Biochemist: The target is UPF0235 protein E3J66_05750: MKIEVKVKPNSKTEEVSQEGDSLMVKVKQPPKEGRANQAVIRLLAQHFGVPQSQVTILSGLRNKNKIIEVLER

The starting binder is an antibody Fv: VH: QVQLVQSGAEVKKPGASVKVSCKASGYTFTSSAMHWVRQAPGQGLEWMGYIIPSSGATKYAQNFQDRVTMTRDTSISTAYMELSRLRSDDTAVYYCARFPPVSIPKYGFFYWGQGTTVTVSS VL: DIVMSQSPSSLSASVGDRVTITCKSSQSLDNDPDYPASLAWYQQKPGKSPKLLIYWADSLASGVPDRFSGSGSGTDFTLTISSLQPEDFATYYCQQGFEGFTFGQGTKLEIK

This is the structural model for those sequences.
């Protein structure tokens, strides 16, 4: 399934919340060197209760607005 | 007060199928995957797969790919695991298990059903 | 598939002992120094459902006594009980959550 996600890096807290048709993901990590991206993957795997490898960033690797896929077989 | 309540014990013959249910309450049924884990007598835990309740999408462990079907009915917050072509070594306790809701940030099976004993004997 | 190997398969210990159980994965569970591996530890007593003790390799689950701790990274992980109590005699399982959810074969901890 594909999900629109907005990322807030450098946050004081970690959070996943619903905002309309998309998810807001707050991570503590900076947006540099893929650190925020790895935190987003971890939090979404936790949120959906799926293996970490099932969460993939399809687009927006350097962008706060991302398309995320939770892989299905 | 999250609860996962499973259907009762079953006795089956080799070659039959079994369908175990797991009813969830105390948090949104569609919010996270429902997992199934089994344990044969005196043996370790064996992960079987999961279903994503919102989409119905599944992922099965390789050992079960050909024989397991996981389904759900979102109207009654219930997940199902069906195992076909039963063998005597499918005798086990079958658990449903789940991650906590997002407000309790844990990456693991915090919630477990009580287990369903399935005995396969001739 | 990621294979998880626990050591020892069983051990006997006395109340008050410090015990260490190890778990090794067939491949690395992380390459990110900012994030603990997708590795959990469970306790199971006979006739009971498993209980989550540790998640993300070193984070203590709520309601779990602080004598339990987890550590490790990459392929090598440990569960430590700092001072064994009578209620700690059980079987312990590690589990990876990176690719599927593979359990170790278990470690049975018995009273000496």
């Amino acid at each position: 399934m594909k999900i629109e996600v907005k990322v807030k890096p450098n946050s004081k807290t970690e959070e996943v919340s619903q905002e309309g048709d998309s998810l807001m993901v707050k991570v503590k990590q900076p947006p540099k060197e893929g650190r925020a991206n790895q935190a987003v993957i971890r939090l979404l795997a936790q949120h959906f209760g799926v293996p970490q490898s099932q969460v993939t960033i399809l687009s927006g690797l350097r962008n706060k607005n991302k398309i995320i896929e939770v892989l299905e077989r | 007060q999250v609860q996962l309540v499973q259907s009762g014990a079953e006795v089956k013959k080799p070659g039959a199928s079994v369908k175990v249910s797991c009813k969830a309450s105390g948090y949104t049924f569609t919010s996270s995957a429902m997992h199934w884990v089994r344990q044969a007598p005196g043996q370790g835990l064996e992960w079987m797969g999961y279903i994503i309740p919102s989409s119905g999408a599944t992922k099965y462990a390789q050992n079960f790919q050909d024989r397991v079907t996981m389904t759900r009915d979102t109207s009654i917050s219930t997940a199902y695991m069906e195992l076909s072509r039963l063998r005597s070594d499918d005798t086990a306790v079958y658990y449903c298990a789940r991650f906590p809701p997002v407000s309790i940030p844990k990456y693991g099976f915090f919630y477990w059903g009580q287990g369903t004993t399935v005995t396969v004997s001739s | 598939d990621i294979v998880m190997s626990q050591s020892p398969s069983s051990l006997s210990a006395s109340v008050g002992d410090r015990v260490t159980i190890t778990c090794k994965s067939s491949q690395s569970l992380d390459n990110d120094p900012d994030y603990p591996a997708s590795l959990a530890w469970y306790q199971q007593k006979p006739g009971k459902s498993p209980k989550l003790l540790i998640y993300w390799a070193d984070s203590l689950a709520s309601g779990v006594p602080d004598r339990f701790s987890g550590s490790g990274s990459g392929t090598d992980f440990t569960l430590t009980i700092s001072s064994l109590q009578p209620e700690d005699f059980a079987t312990y399982y590690c589990q990876q959550g990176f690719e599927g959810f593979t359990f170790g074969q278990g470690t049975k901890l018995e009273i000496k």

Where do they meet?

Structural biologist: Mainly along the target's helix around Arg42 and Gln46, and the following stretch from Gly49 to Ser53. Numbering is sequential along each chain, and binder residues are marked VH or VL. All structures and binding changes here are computed predictions, not laboratory measurements.

Biochemist: The first mutant combines VH tyrosine 107 to tryptophan with VL aspartate 34 to tyrosine. Does it bind more poorly?

Structural biologist: No, predicted binding is comparable, so the start remains the working design. VH Tyr107 lies against target Ala45 and Gln46 and hydrogen-bonds to the backbone of Val50 and Gln52; tryptophan holds no lasting contact. VL Tyr34 trades a salt bridge with target Arg35 for packing there and a hydrogen bond to Glu33. VH Ala33 and Val102 also gain packing, so gains may offset losses.

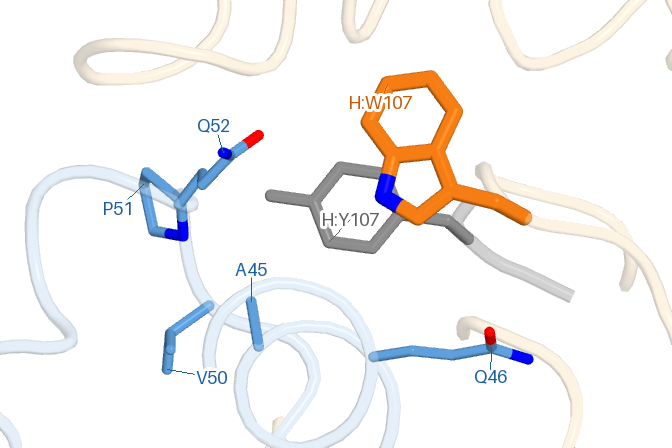
VH tyrosine 107 to tryptophan near target Ala45, Gln46 and Gln52, with the old side chain gray, the new orange and target residues blue. These views use one predicted model apiece and draw its polar contacts as dashes; the text follows the consensus of the predictions, so the two can differ.

Biochemist: True or false: VH phenylalanine 99 to glutamine costs binding.

Structural biologist: True, the predicted loss is large. The ring rests on target Gln46 and Gly49, and with glutamine the binder cannot be placed reliably. A flexible polar chain probably cannot replace a flat face lying over glycine's exposed backbone.

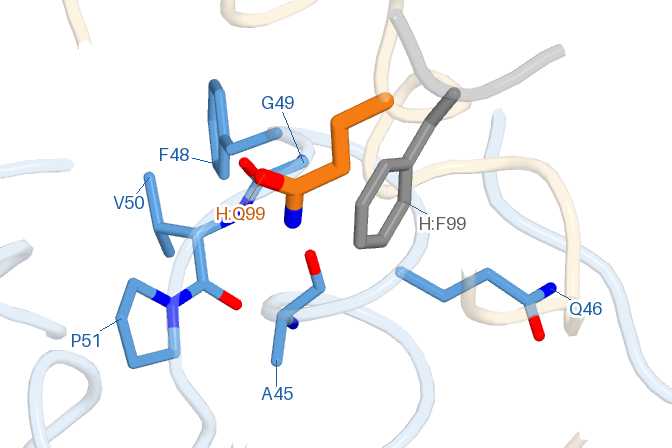
VH phenylalanine 99 to glutamine, overlaid on the earlier pose near target Gln46 and Gly49.

Biochemist: Does VL tyrosine 35 to phenylalanine tighten or loosen the complex?

Structural biologist: It tightens the modelled complex and enters the working design. Tyrosine hydrogen-bonds to target Gln29 and packs against it, Gln38, Ala39 and Arg42. Phenylalanine keeps only Gln38 and Arg42. The contacts don't explain the gain, though they suggest the hydroxyl is dispensable.

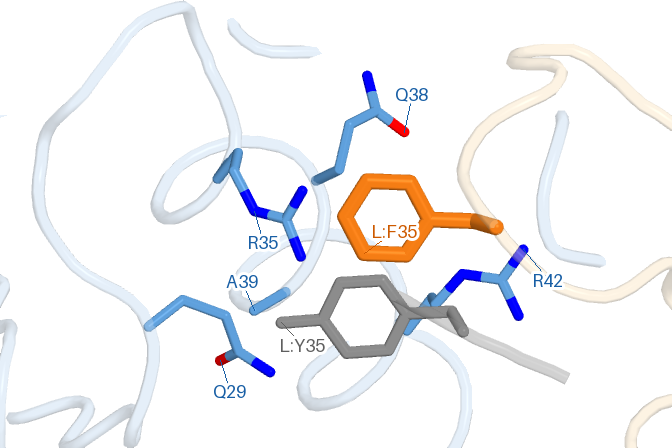
VL tyrosine 35 to phenylalanine beside target Gln29, Gln38 and Arg42.

Biochemist: Tell me whether VH valine 102 to threonine leaves binding better or worse.

Structural biologist: Neither; predicted binding is about equal, and valine stays. It nestles among target Glu15, Val16, Leu43 and His47, while the similarly shaped but more polar threonine retains just His47. The extra packing apparently adds little.

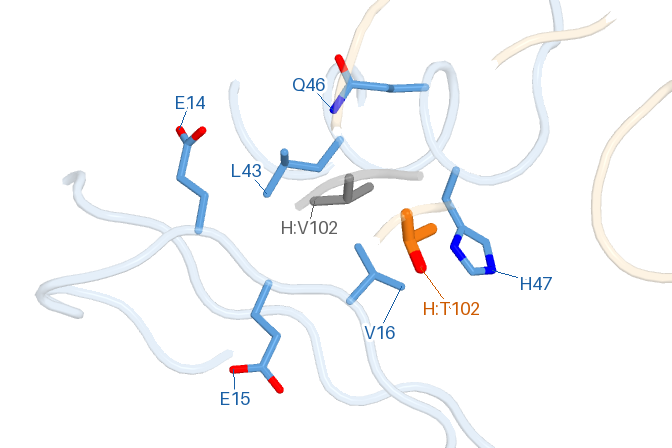
VH valine 102 to threonine with target Glu15, Val16, Leu43 and His47.

Biochemist: Is VH phenylalanine 99 to tyrosine a poorer binder than the working design?

Structural biologist: Yes, it is predicted to be weaker. Phenylalanine's fit against target Gln46 and Gly49 gives way to an uncertain arrangement. Perhaps the site accommodates an added hydroxyl poorly.

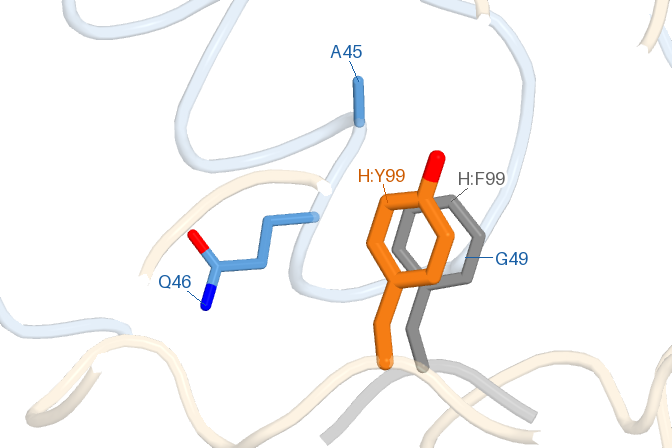
VH phenylalanine 99 to tyrosine near target Ala45, Gln46 and Gly49.

Biochemist: True or false: VL proline 36 to tryptophan sacrifices some binding.

Structural biologist: True, in the prediction. The proline's backbone hydrogen-bonds to target Arg42, whereas the mutant has no dependable placement. Proline's rigidity may help shape this loop.

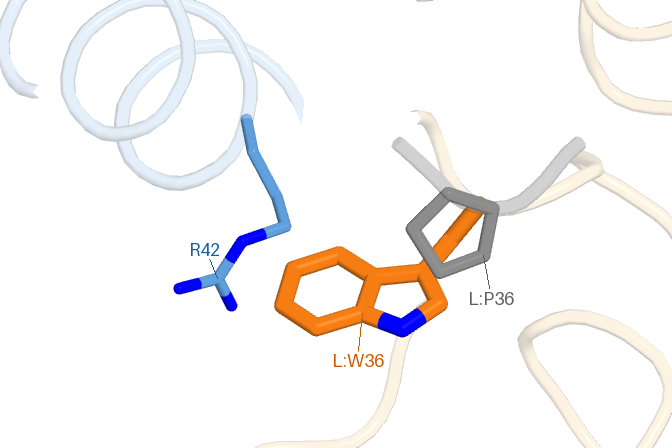
VL proline 36 to tryptophan beside target Arg42.

Biochemist: Is the complex tighter or looser with VL phenylalanine 101 to proline?

Structural biologist: Far looser, as modelled. Phenylalanine covers target Val50 and Pro51, a hydrophobic patch suited to an aromatic ring. No convincing complex emerges with proline, which probably removes that cover and may distort the loop.

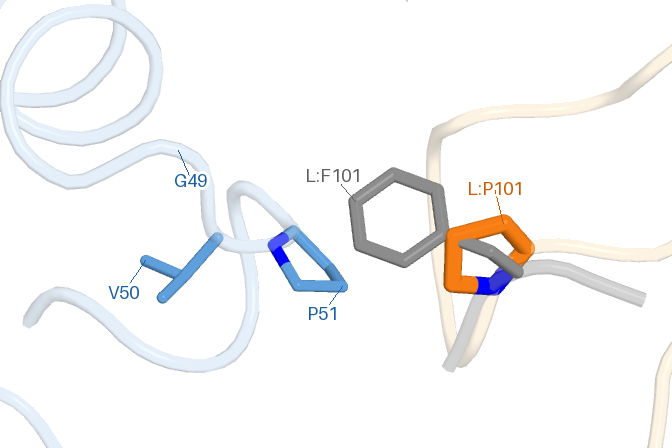
VL phenylalanine 101 to proline with target Gly49, Val50 and Pro51.

Biochemist: Better or worse with VH alanine 33 to methionine?

Structural biologist: Predicted binding is much worse. Alanine forms a backbone-to-backbone hydrogen bond with target Phe48, and the mutant's docking is unresolved. Such a close approach probably leaves little room for a long side chain.

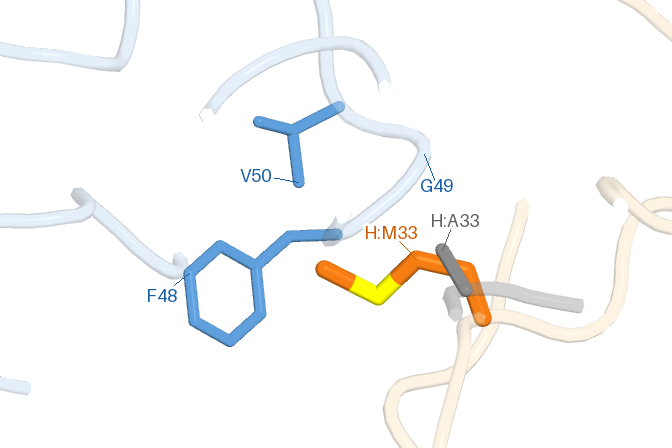
VH alanine 33 to methionine near target Phe48, Gly49 and Val50.

Biochemist: Would you expect poorer binding from VH isoleucine 52 to asparagine?

Structural biologist: No, it is predicted to bind more strongly, and it joins the working design. Isoleucine leans on target Met1 and Val50; asparagine only grazes Met1 and Glu72. Hydrogen bonds appear elsewhere, from VH Ser55 to target Glu72 and from VL Asn31 to target Gln52. A polar residue may let this edge settle nearer the acidic Glu72.

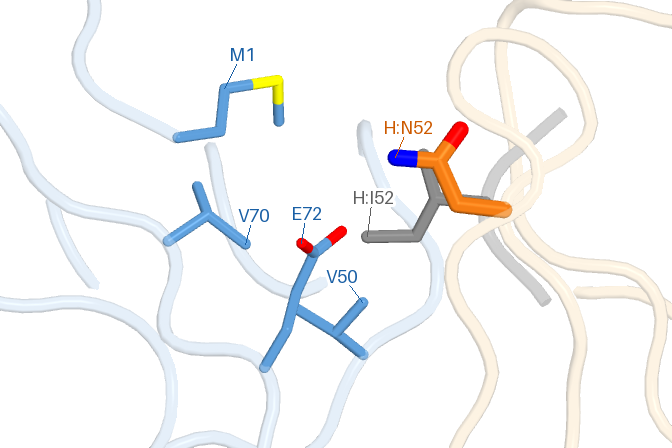
VH isoleucine 52 to asparagine with target Met1, Val50 and Glu72.

Biochemist: True or false: VH tyrosine 107 to asparagine, together with VL phenylalanine 35 to tyrosine, costs binding.

Structural biologist: True, predicted binding falls sharply. In the working design, VH Tyr107 spans target Ala45, Gln46 and the backbone of Val50 and Gln52, while VL Phe35 meets target Arg35, Gln38 and Arg42. The mutant gives no trustworthy structure. Asparagine may be too short for that span, but tyrosine is already the less favored residue at VL 35, so the blame cannot be apportioned.

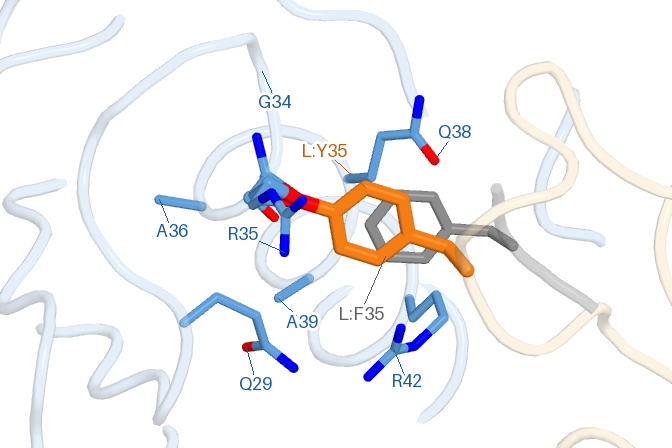
VL phenylalanine 35 to tyrosine beside target Arg35, Gln38 and Arg42.

Biochemist: With VH Asn52 now present, does VH phenylalanine 99 to tyrosine tighten or loosen the complex?

Structural biologist: It loosens the computed complex greatly. Tyrosine sits against target Gln46 and Gly49 just as phenylalanine does, so the contacts offer no explanation. Burying a hydroxyl without a partner is one possible cost.

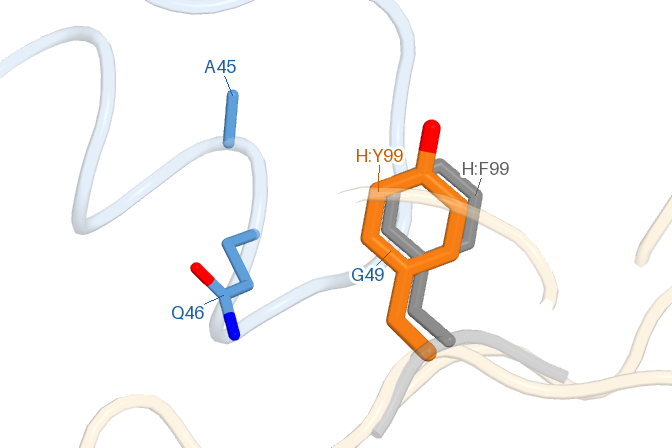
VH phenylalanine 99 to tyrosine with target Ala45, Gln46 and Gly49.

Biochemist: Tell me whether VL proline 36 to aspartate binds better or worse.

Structural biologist: Worse, by prediction. Proline now only brushes target Arg42, and aspartate skims Arg42 and Gln52 without forming a salt bridge. VL Asn31 loses its hydrogen bond to target Gln52, VL Phe98 its packing there, and VL Asp32 its packing against target Gln38. As with tryptophan, altered loop shape could be responsible.

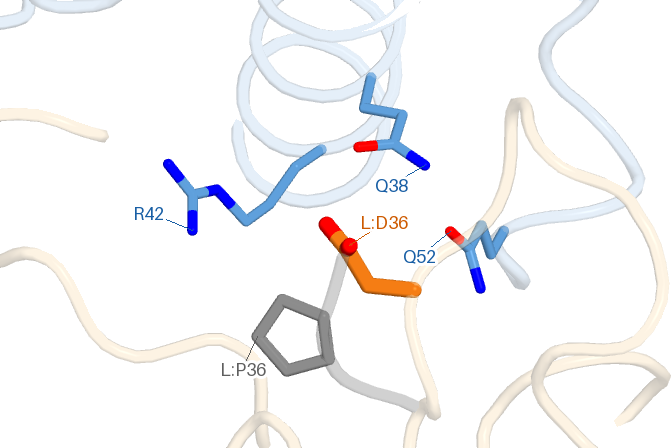
VL proline 36 to aspartate near target Gln38, Arg42 and Gln52, with the old binder overlaid on the new pose.

Biochemist: Does VH serine 31 to isoleucine, plus VL glutamate 99 to proline, make a poorer binder?

Structural biologist: Yes, far poorer in the prediction. The original contacts are faint: VH Ser31 with target His47 and Phe48, VL Glu99 with target Pro51 and Ser53. The mutant's position is uncertain. Proline might disturb the neighboring backbone bonds from VL Gly97 and Phe98 to target Gln52 and Ser53, or isoleucine might crowd its site; neither mutation is tested alone.

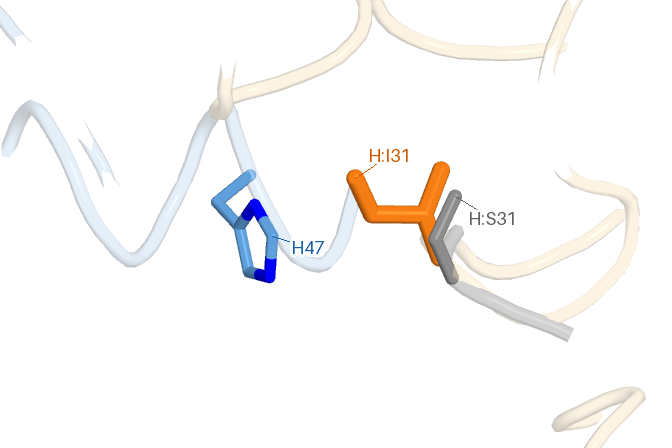
VH serine 31 to isoleucine, overlaid on the earlier pose beside target His47.

Biochemist: True or false: VH lysine 106 to glycine, with VL serine 38 to alanine, costs binding.

Structural biologist: False; predicted binding improves, and both enter the working design. Glycine preserves lysine's backbone hydrogen bond to target Gln46. Alanine gives up serine's hydrogen bond to target Gln52, and VL Asn31 switches from hydrogen bonding to packing against that residue. Glycine may ease the loop's turn, or alanine may let Gln52 settle differently, but neither can be credited separately.

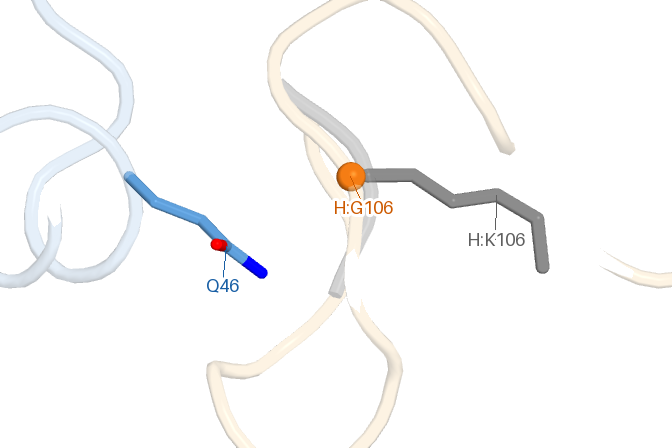
VH lysine 106 to glycine beside target Gln46.

Biochemist: Does VL glutamate 99 to glycine tighten or loosen things?

Structural biologist: Neither; modelled binding is essentially unchanged, and glutamate stays. Both residues make only glancing contact with target Pro51 and Ser53, suggesting this side chain contributes little.

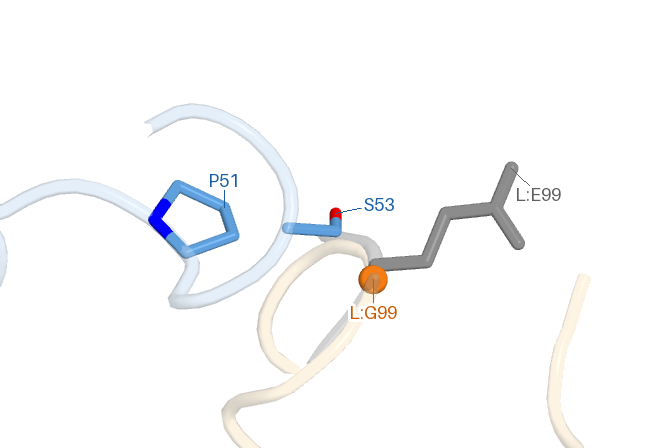
VL glutamate 99 to glycine near target Pro51 and Ser53.

Biochemist: Which design comes out best overall?

Structural biologist: The one carrying VH Asn52 and Gly106 with VL Phe35 and Ala38, predicted to bind far better than the start: VH: QVQLVQSGAEVKKPGASVKVSCKASGYTFTSSAMHWVRQAPGQGLEWMGYINPSSGATKYAQNFQDRVTMTRDTSISTAYMELSRLRSDDTAVYYCARFPPVSIPGYGFFYWGQGTTVTVSS VL: DIVMSQSPSSLSASVGDRVTITCKSSQSLDNDPDFPAALAWYQQKPGKSPKLLIYWADSLASGVPDRFSGSGSGTDFTLTISSLQPEDFATYYCQQGFEGFTFGQGTKLEIK

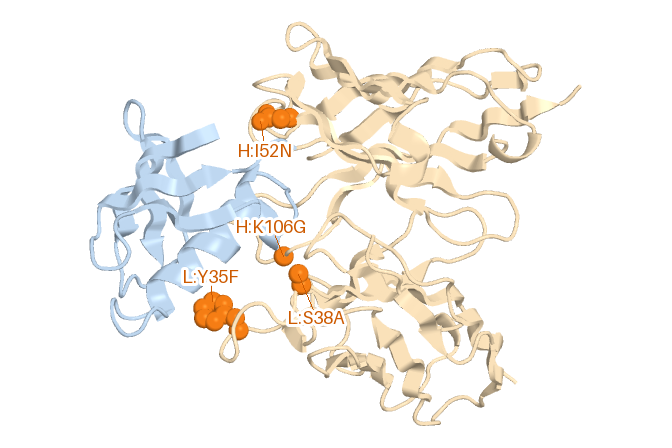
The whole final complex, target pale blue and binder pale orange, with side chains that differ from the start as orange spheres.

Biochemist: So what does this target want from a binder?

Structural biologist: The predictions favor aromatic faces along the helix and following loop: VH Phe99 on target Gln46 and Gly49, VL Phe101 on target Val50 and Pro51, and VL Phe35 on target Gln38 and Arg42. VH Tyr50 and Tyr107 extend that surface, though their individual worth is not isolated.

Backbone hydrogen bonds accompany the rings: VH Ala33 to target Phe48, the loop containing VH Gly106 to target Gln46, and VL Gly97 and Phe98 to target Gln52 and Ser53. Around these, the predictions prefer a small residue at VH 33, proline at VL 36, polar asparagine at VH 52, and VH Gly106 paired with VL Ala38. They tolerate threonine at VH 102 and glycine at VL 99. They disfavor adding a hydroxyl to the ring at VH 99 or VL 35, removing the ring at VH 99 or VL 101, and putting bulk at VH 33, where the backbones meet.